# Editing a nanobody against an Acinetobacter KTSC domain-containing protein

The target is a KTSC domain-containing protein from Acinetobacter.

Target sequence: MKSTKYDWSNVPAQINWIATDQGDIELHFTEKPYIAHDIFWCVSHEAFLVAMHSPSQFRGNWKDSLEQRPEEQSQ

Starting nanobody, numbered sequentially along the chain: QVQLAESGGGLVQPGGSLRLSCSASGGTSGLYRMGWYRQAPGKQRELVASILLSDIEYTNYADSVKGRFTISRDNVEKRVYLEMNNLKPEDTAVYYCNALSLREPYWGQGTQVTVSS

Modelled complex:
């Protein structure tokens, strides 16, 4: 069984990481974000965040919301 | 730098109402979210309400305040409000205005809200 936190099927290829901030905002990143100040998903360069969507697809603790793009599966 | 100025706290009886205000000044163009946290003695700081600073307004609330609190923003100024209705003793805390850029958080100095008979 393959279960992901987010639907990746229409996510542009440069997006490698998705997380959900505590305000229920889905954040799409090219590079891995990190939790800063115990408050939010932070990036070392603002260009690494590419898109935001609300509400997020993720339900649960926002600190557990980070997901890396799954590898494509062979048939 | 972003500076946040808060007002509106105080002492009220249970069932009462308060309105908090927060104004942001300085380099505010990089902010994507504003909101309110609160911290009661002996408890961790918790997010109470947040509002997305984009063309599409999106608000989020802690379960403990849904239906009683409303966050809003002024369309032409960098200001947010928290309308607090039907206040309960468990709402007693210091309330902090918060703003987020992609790199760092900004905080107000806090305003005390006390709900007591």
């Amino acid at each position: 069984m393959k279960s992901t936190k987010y639907d990746w099927s229409n996510v542009p290829a440069q997006i490698n990481w998705i997380a959900t901030d505590q305000g229920d905002i889905e954040l799409h990143f090219t590079e891995k974000p990190y939790i800063a100040h115990d408050i939010f998903w932070c990036v070392s360069h603002e260009a690494f965040l590419v898109a935001m969507h609300s509400p997020s697809q993720f339900r649960g603790n926002w600190k557990d919301s980070l997901e890396q793009r799954p590898e494509e599966q062979s048939q | 730098q972003v500076q946040l100025a808060e007002s509106g706290g105080g002492l009220v009886q249970p069932g009462g109402s308060l309105r908090l205000s927060c104004s942001a000044s300085g380099g505010t163009s990089g902010l994507y979210r504003m909101g309110w946290y609160r911290q009661a003695p002996g408890k961790q700081r918790e997010l109470v309400a947040s509002i997305l600073l984009s063309d599409i307004e999106y608000t989020n609330y802690a379960d403990s305040v849904k239906g009683r609190f409303t966050i809003s923003r002024d369309n032409v100024e960098k200001r947010v409000y928290l309308e607090m209705n039907n206040l309960k003793p468990e709402d007693t805390a210091v309330y902090y205005c918060n703003a987020l850029s992609l790199r760092e958080p900004y905080w107000g100095q806090g305003t005390q809200v006390t709900v007591s008979s």

Every structure here is predicted, and every binding outcome is computed from those structures rather than measured.

## 1. Y58->F + L100->A + P105->A

What's the verdict on Y58->F + L100->A + P105->A?

Unfavourable, with much weaker predicted binding. In the binder's CDR2, F58 lacks the hydroxyl that hydrogen-bonds to target D24. In CDR3, A100 lets go of target F40, and A105 loses target H37. Any of these losses could contribute.

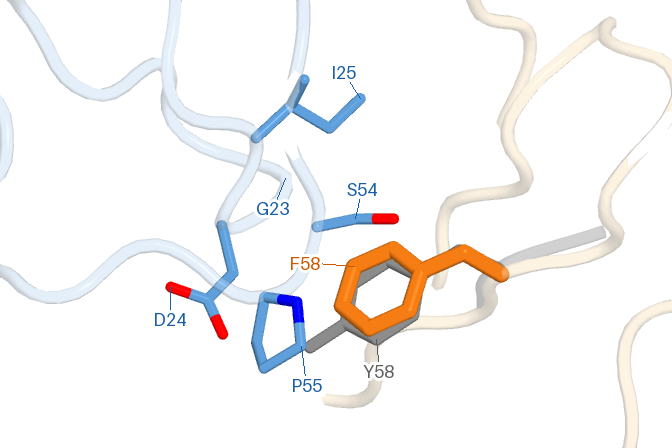
Y58->F, with the old side chain gray, the new one orange, and target D24, I25, S54 and P55 blue. Dashes in these pictures mark polar contacts in a single prediction; the text counts only contacts that most of the models share.

## 2. Y58->N

In which direction does Y58->N push binding?

Downward, the prediction says. Tyrosine hydrogen-bonds to target D24 and lies against target D24, S54 and P55. Asparagine reaches only target S54, and its hydrogen bond there apparently cannot replace the ring's broader coverage.

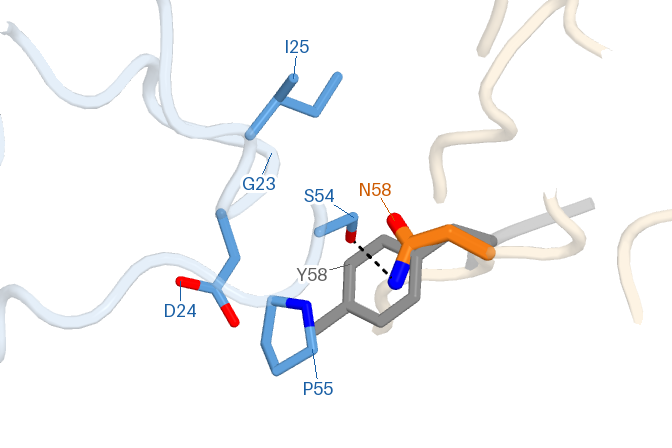
Y58->N beside target D24, S54 and P55.

## 3. Y58->N + R103->W + P105->S

Could Y58->N + R103->W + P105->S give the binder a tighter hold?

No, the modelled hold is far looser. Binder N58 again gives up target D24 and P55. W103 trades arginine's contact with target S44 for glancing ones nearby, and S105 keeps target F40 but loses target H37.

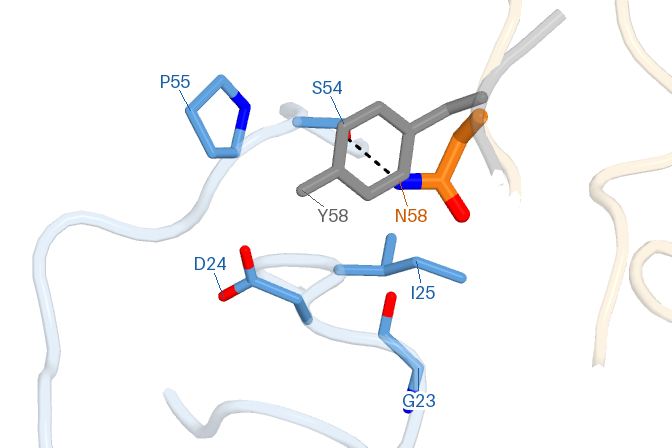
This variant's Y58->N edit near target D24, I25, S54 and P55.

## 4. Y58->F + L100->G + P105->A

Would Y58->F + L100->G + P105->A count as affinity maturation?

No, it sharply erodes predicted affinity. The original side chains meet target D24, F40 and H37, among others. The variant cannot be placed reliably on the target, so its contacts are unknown.

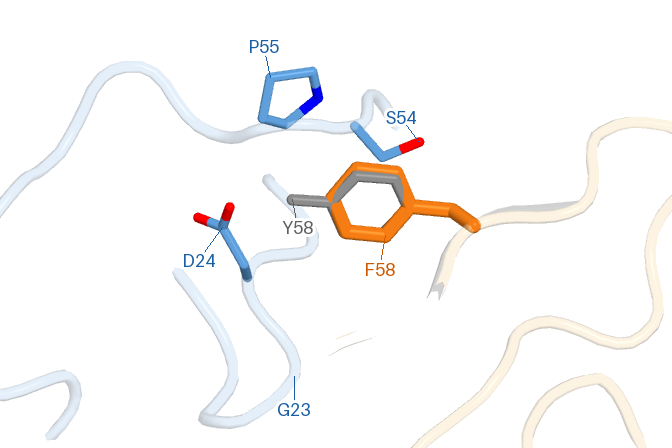
Y58->F, with the variant laid onto the baseline's pose, near target D24, S54 and P55.

## 5. Y32->M + E104->Q

Where does Y32->M + E104->Q land relative to the baseline, still the starting design?

Far below it in predicted binding. CDR1's Y32 hydrogen-bonds to target D21 and rests on target I25 and M52, whereas binder E104 only grazes target F40. Losing tyrosine is therefore the likelier cause, though no dependable arrangement emerges to confirm it.

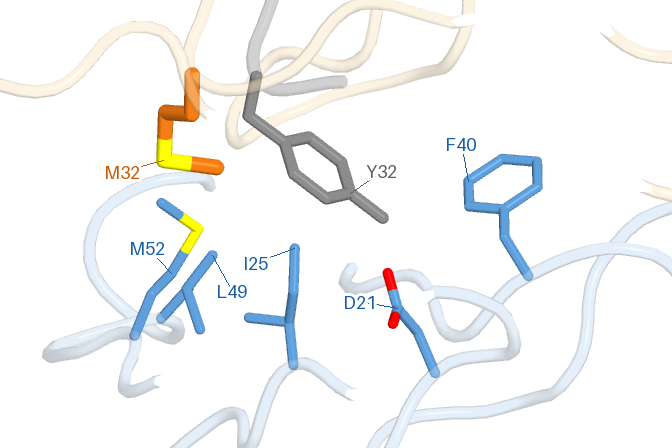
Y32->M near target D21, I25 and M52.

## 6. S101->V + P105->T

What's the verdict on S101->V + P105->T?

Strongly unfavourable for computed binding. In the baseline, S101 brushes target F40 and P105 sits against target H37 and F40. The variant's placement is too uncertain for contacts to explain the drop.

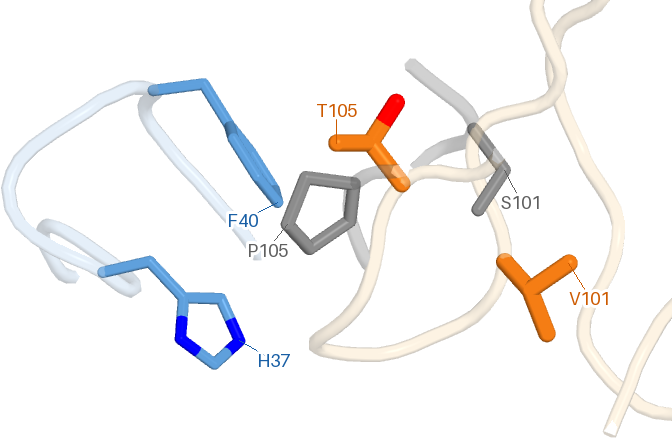
S101->V + P105->T beside target H37 and F40.

## 7. L102->G

Which way does L102->G push binding?

Downward in the model. This CDR3 leucine touches target E46 and L49. Glycine makes a backbone hydrogen bond with target V43, and binder Y32 picks up target L27 and L49, but these gains seem not to repay the missing hydrophobic side chain.

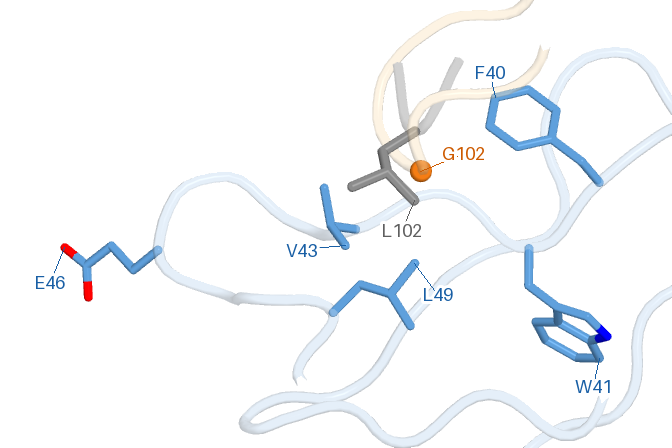
L102->G near target V43, E46 and L49.

## 8. L100->F

Could L100->F tighten the hold on the target?

No, a looser hold is predicted. Phenylalanine keeps leucine's contact with target F40 and adds target I39. Contacts shift elsewhere, however: binder R33 leaves target I25, and binder L102 leaves target E46. The bulkier ring may disturb the surrounding fit.

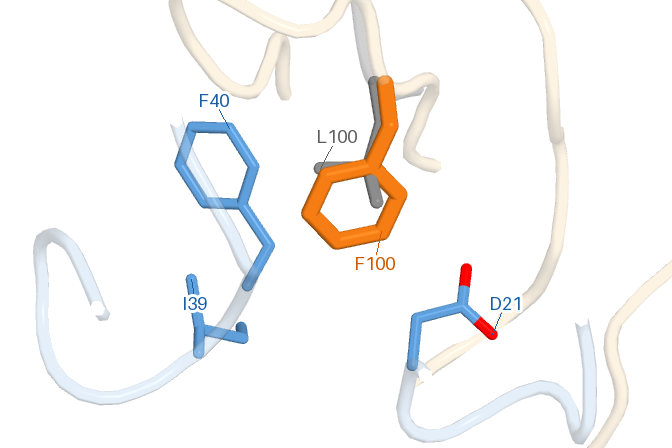
L100->F beside target D21, I39 and F40.

## 9. Y58->N + L100->D + E104->F

Would Y58->N + L100->D + E104->F mature affinity?

No, computed affinity falls steeply, and the model settles on no trustworthy complex. Y58->N is already costly alone. Replacing the leucine beside target F40 with a charged aspartate plausibly adds to the cost, while the effect of E104->F is unknown.

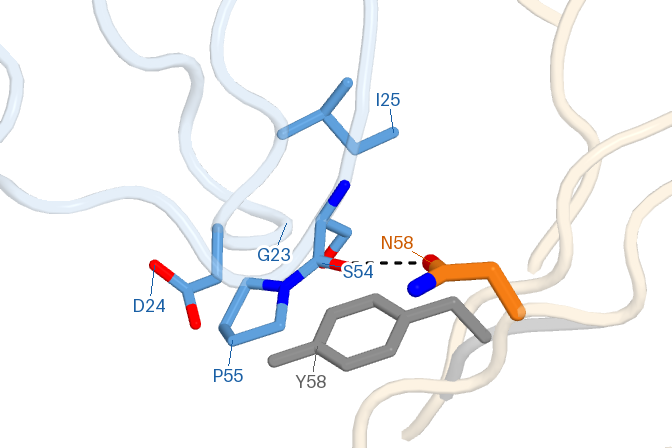
This variant's Y58->N edit with target D24, S54 and P55.

## 10. L52->K + P105->M

Where does L52->K + P105->M land relative to the baseline?

Above it in predicted binding, so both edits enter the baseline. CDR2's K52 retains leucine's contact with target I25. M105 keeps target H37 and F40 and adds target I39, a largely hydrophobic patch that may suit its long, flexible side chain. Binder Y32 also gains target L27, while binder L102 loses target E46. Neither edit can take sole credit.

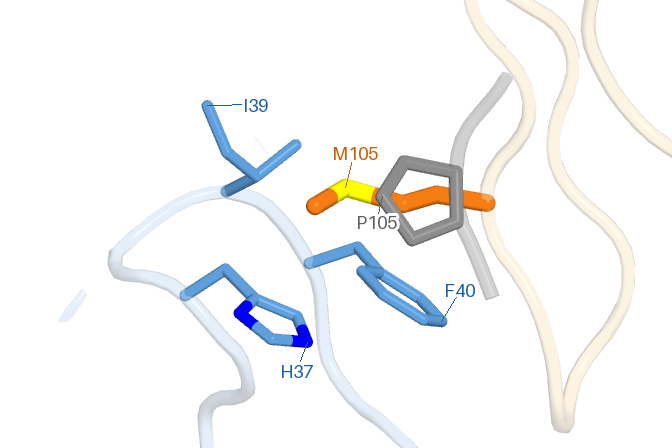
P105->M beside target H37, I39 and F40.

## 11. S54->A + Y58->I

What's the verdict on the binder edits S54->A + Y58->I?

Unfavourable: much weaker binding is expected. Binder position 54 has no lasting contact either way. I58 touches only the target's own S54, losing target P55 and the hydrogen bond to target D24, which makes it the more probable culprit.

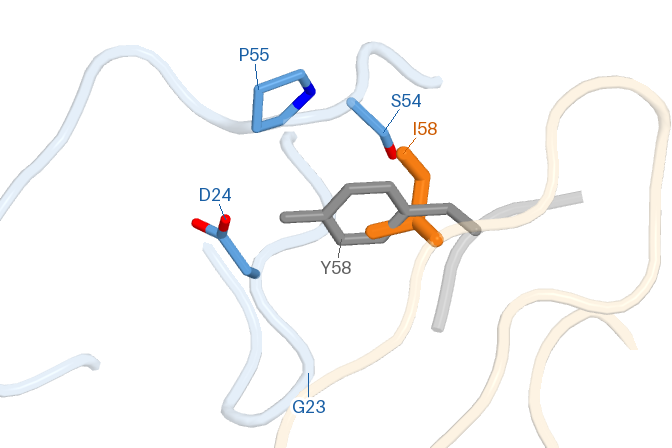
Y58->I near target D24, S54 and P55.

## 12. S54->F + L100->I

In which direction does S54->F + L100->I move binding?

Downward, as modelled. Binder F54 gains a contact with target M52 that serine lacks, and I100 meets target F40 as leucine does. The contacts do not explain this decline.

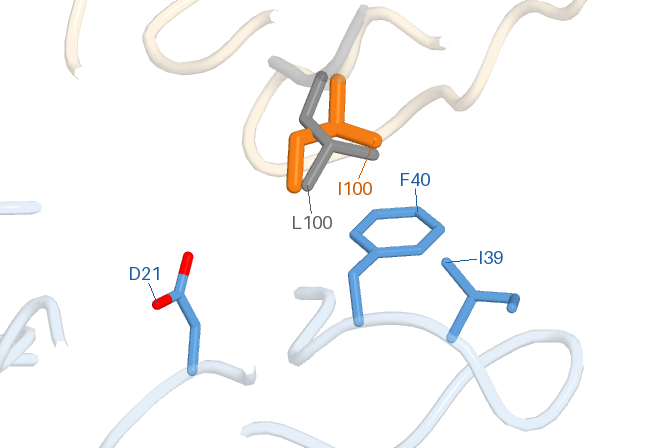
L100->I beside target D21, I39 and F40.

## 13. L102->V

Could L102->V give the binder a tighter hold?

Yes, the predicted hold is tighter, and V102 joins the baseline. The outgoing leucine touches target L49 and by now makes a backbone hydrogen bond with target V43. Valine preserves both and also nestles against target F29 and V43. Its compact, branched shape seems to fit this hydrophobic spot while supplying the packing that glycine cannot.

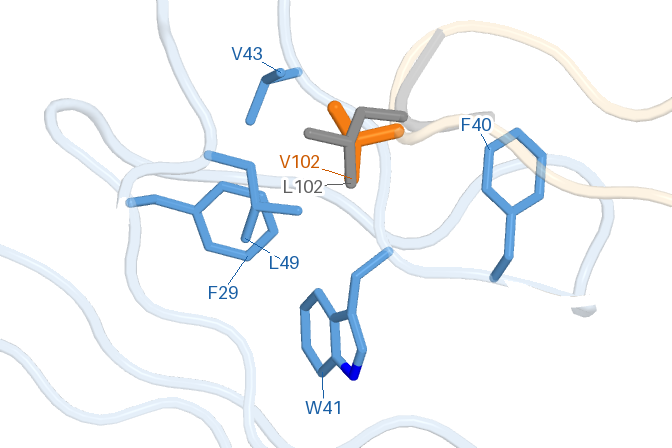
L102->V among target F29, V43 and L49.

## 14. Y32->R

Would Y32->R be an affinity-maturing change?

No, it greatly erodes expected affinity. Arginine turns the hydrogen bond with target D21 into a salt bridge and keeps target M52, but loses target I25 and L27. Binder V102 also parts from target F29 and V43. A charge pair appears a poor substitute for an aromatic ring among these hydrophobic residues.

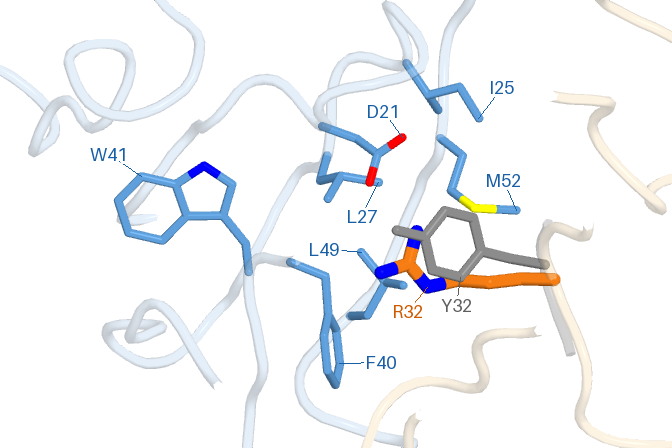
Y32->R near target D21, I25, L27 and M52.

## 15. G30->N + D55->E + E104->N

Where does G30->N + D55->E + E104->N stand against the baseline?

Above it in computed binding, and all three edits carry forward. CDR1's N30 reaches target E46, where glycine has no stable contact. Binder position 55 still makes no lasting contact, and position 104 still only skims target F40. Meanwhile, binder V102 gains target E46 and binder R103 hydrogen-bonds to the backbone of target S44. The benefit may be partly indirect and cannot be assigned to one edit.

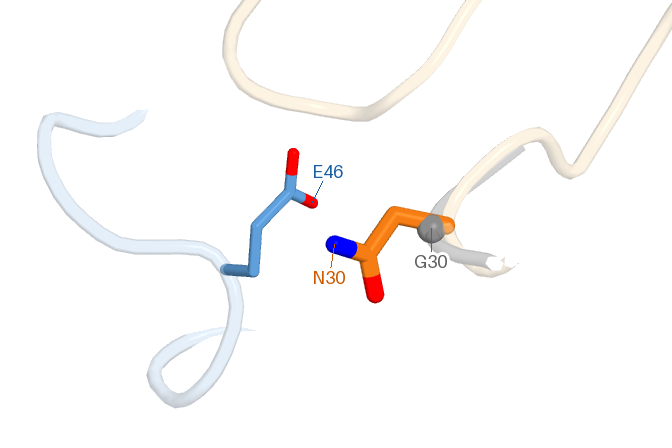
G30->N beside target E46.

## 16. S101->A

What's the verdict on S101->A?

Unfavourable, with far weaker predicted binding, so serine stays. In the current baseline, its hydroxyl hydrogen-bonds to target E46, and alanine makes no stable contact. Binder N30 also loses target E46, while binder Y32 loses target L27 and its bond to target D21. The serine may help position both CDR3 and CDR1.

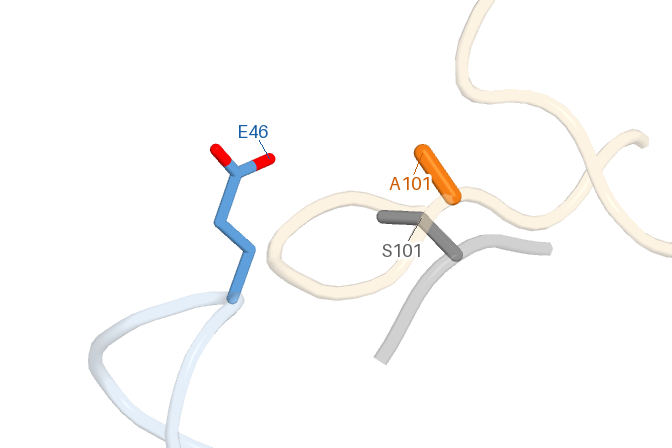
S101->A beside target E46.

## What does this target want from a binder?

The best design carries G30->N + L52->K + D55->E + L102->V + E104->N + P105->M and is predicted to bind far better than the start.

Its sequence: QVQLAESGGGLVQPGGSLRLSCSASGGTSNLYRMGWYRQAPGKQRELVASIKLSEIEYTNYADSVKGRFTISRDNVEKRVYLEMNNLKPEDTAVYYCNALSVRNMYWGQGTQVTVSS

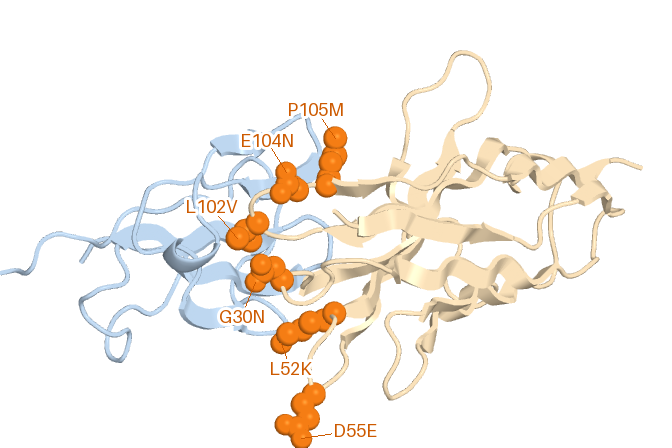
The whole final complex, with the target pale blue, the binder pale orange, and side chains that differ from the start as orange spheres.

The predictions favor tyrosines at binder positions 32 and 58, each combining broad packing with a hydrogen bond to a target aspartate, D21 and D24 respectively. In CDR3, they favor leucine at 100 against target F40, serine at 101 bonding to target E46, and compact valine at 102 against target F29, V43 and L49.

Methionine at 105, spanning target H37, I39 and F40, and asparagine at 30 also belong to improved variants, though neither is tested alone. The modelled interface further includes binder R33's salt bridge to target D21, binder K52's hydrogen bond to target S54, binder R103's bond to the backbone of target S44, and framework contacts with target Q22, G23 and I39.

The predictions argue against replacing either tyrosine, removing the hydroxyl at 101, stripping the side chain from 102, or enlarging 100 to phenylalanine. A new contact, even a salt bridge, may not pay for the packing lost around it.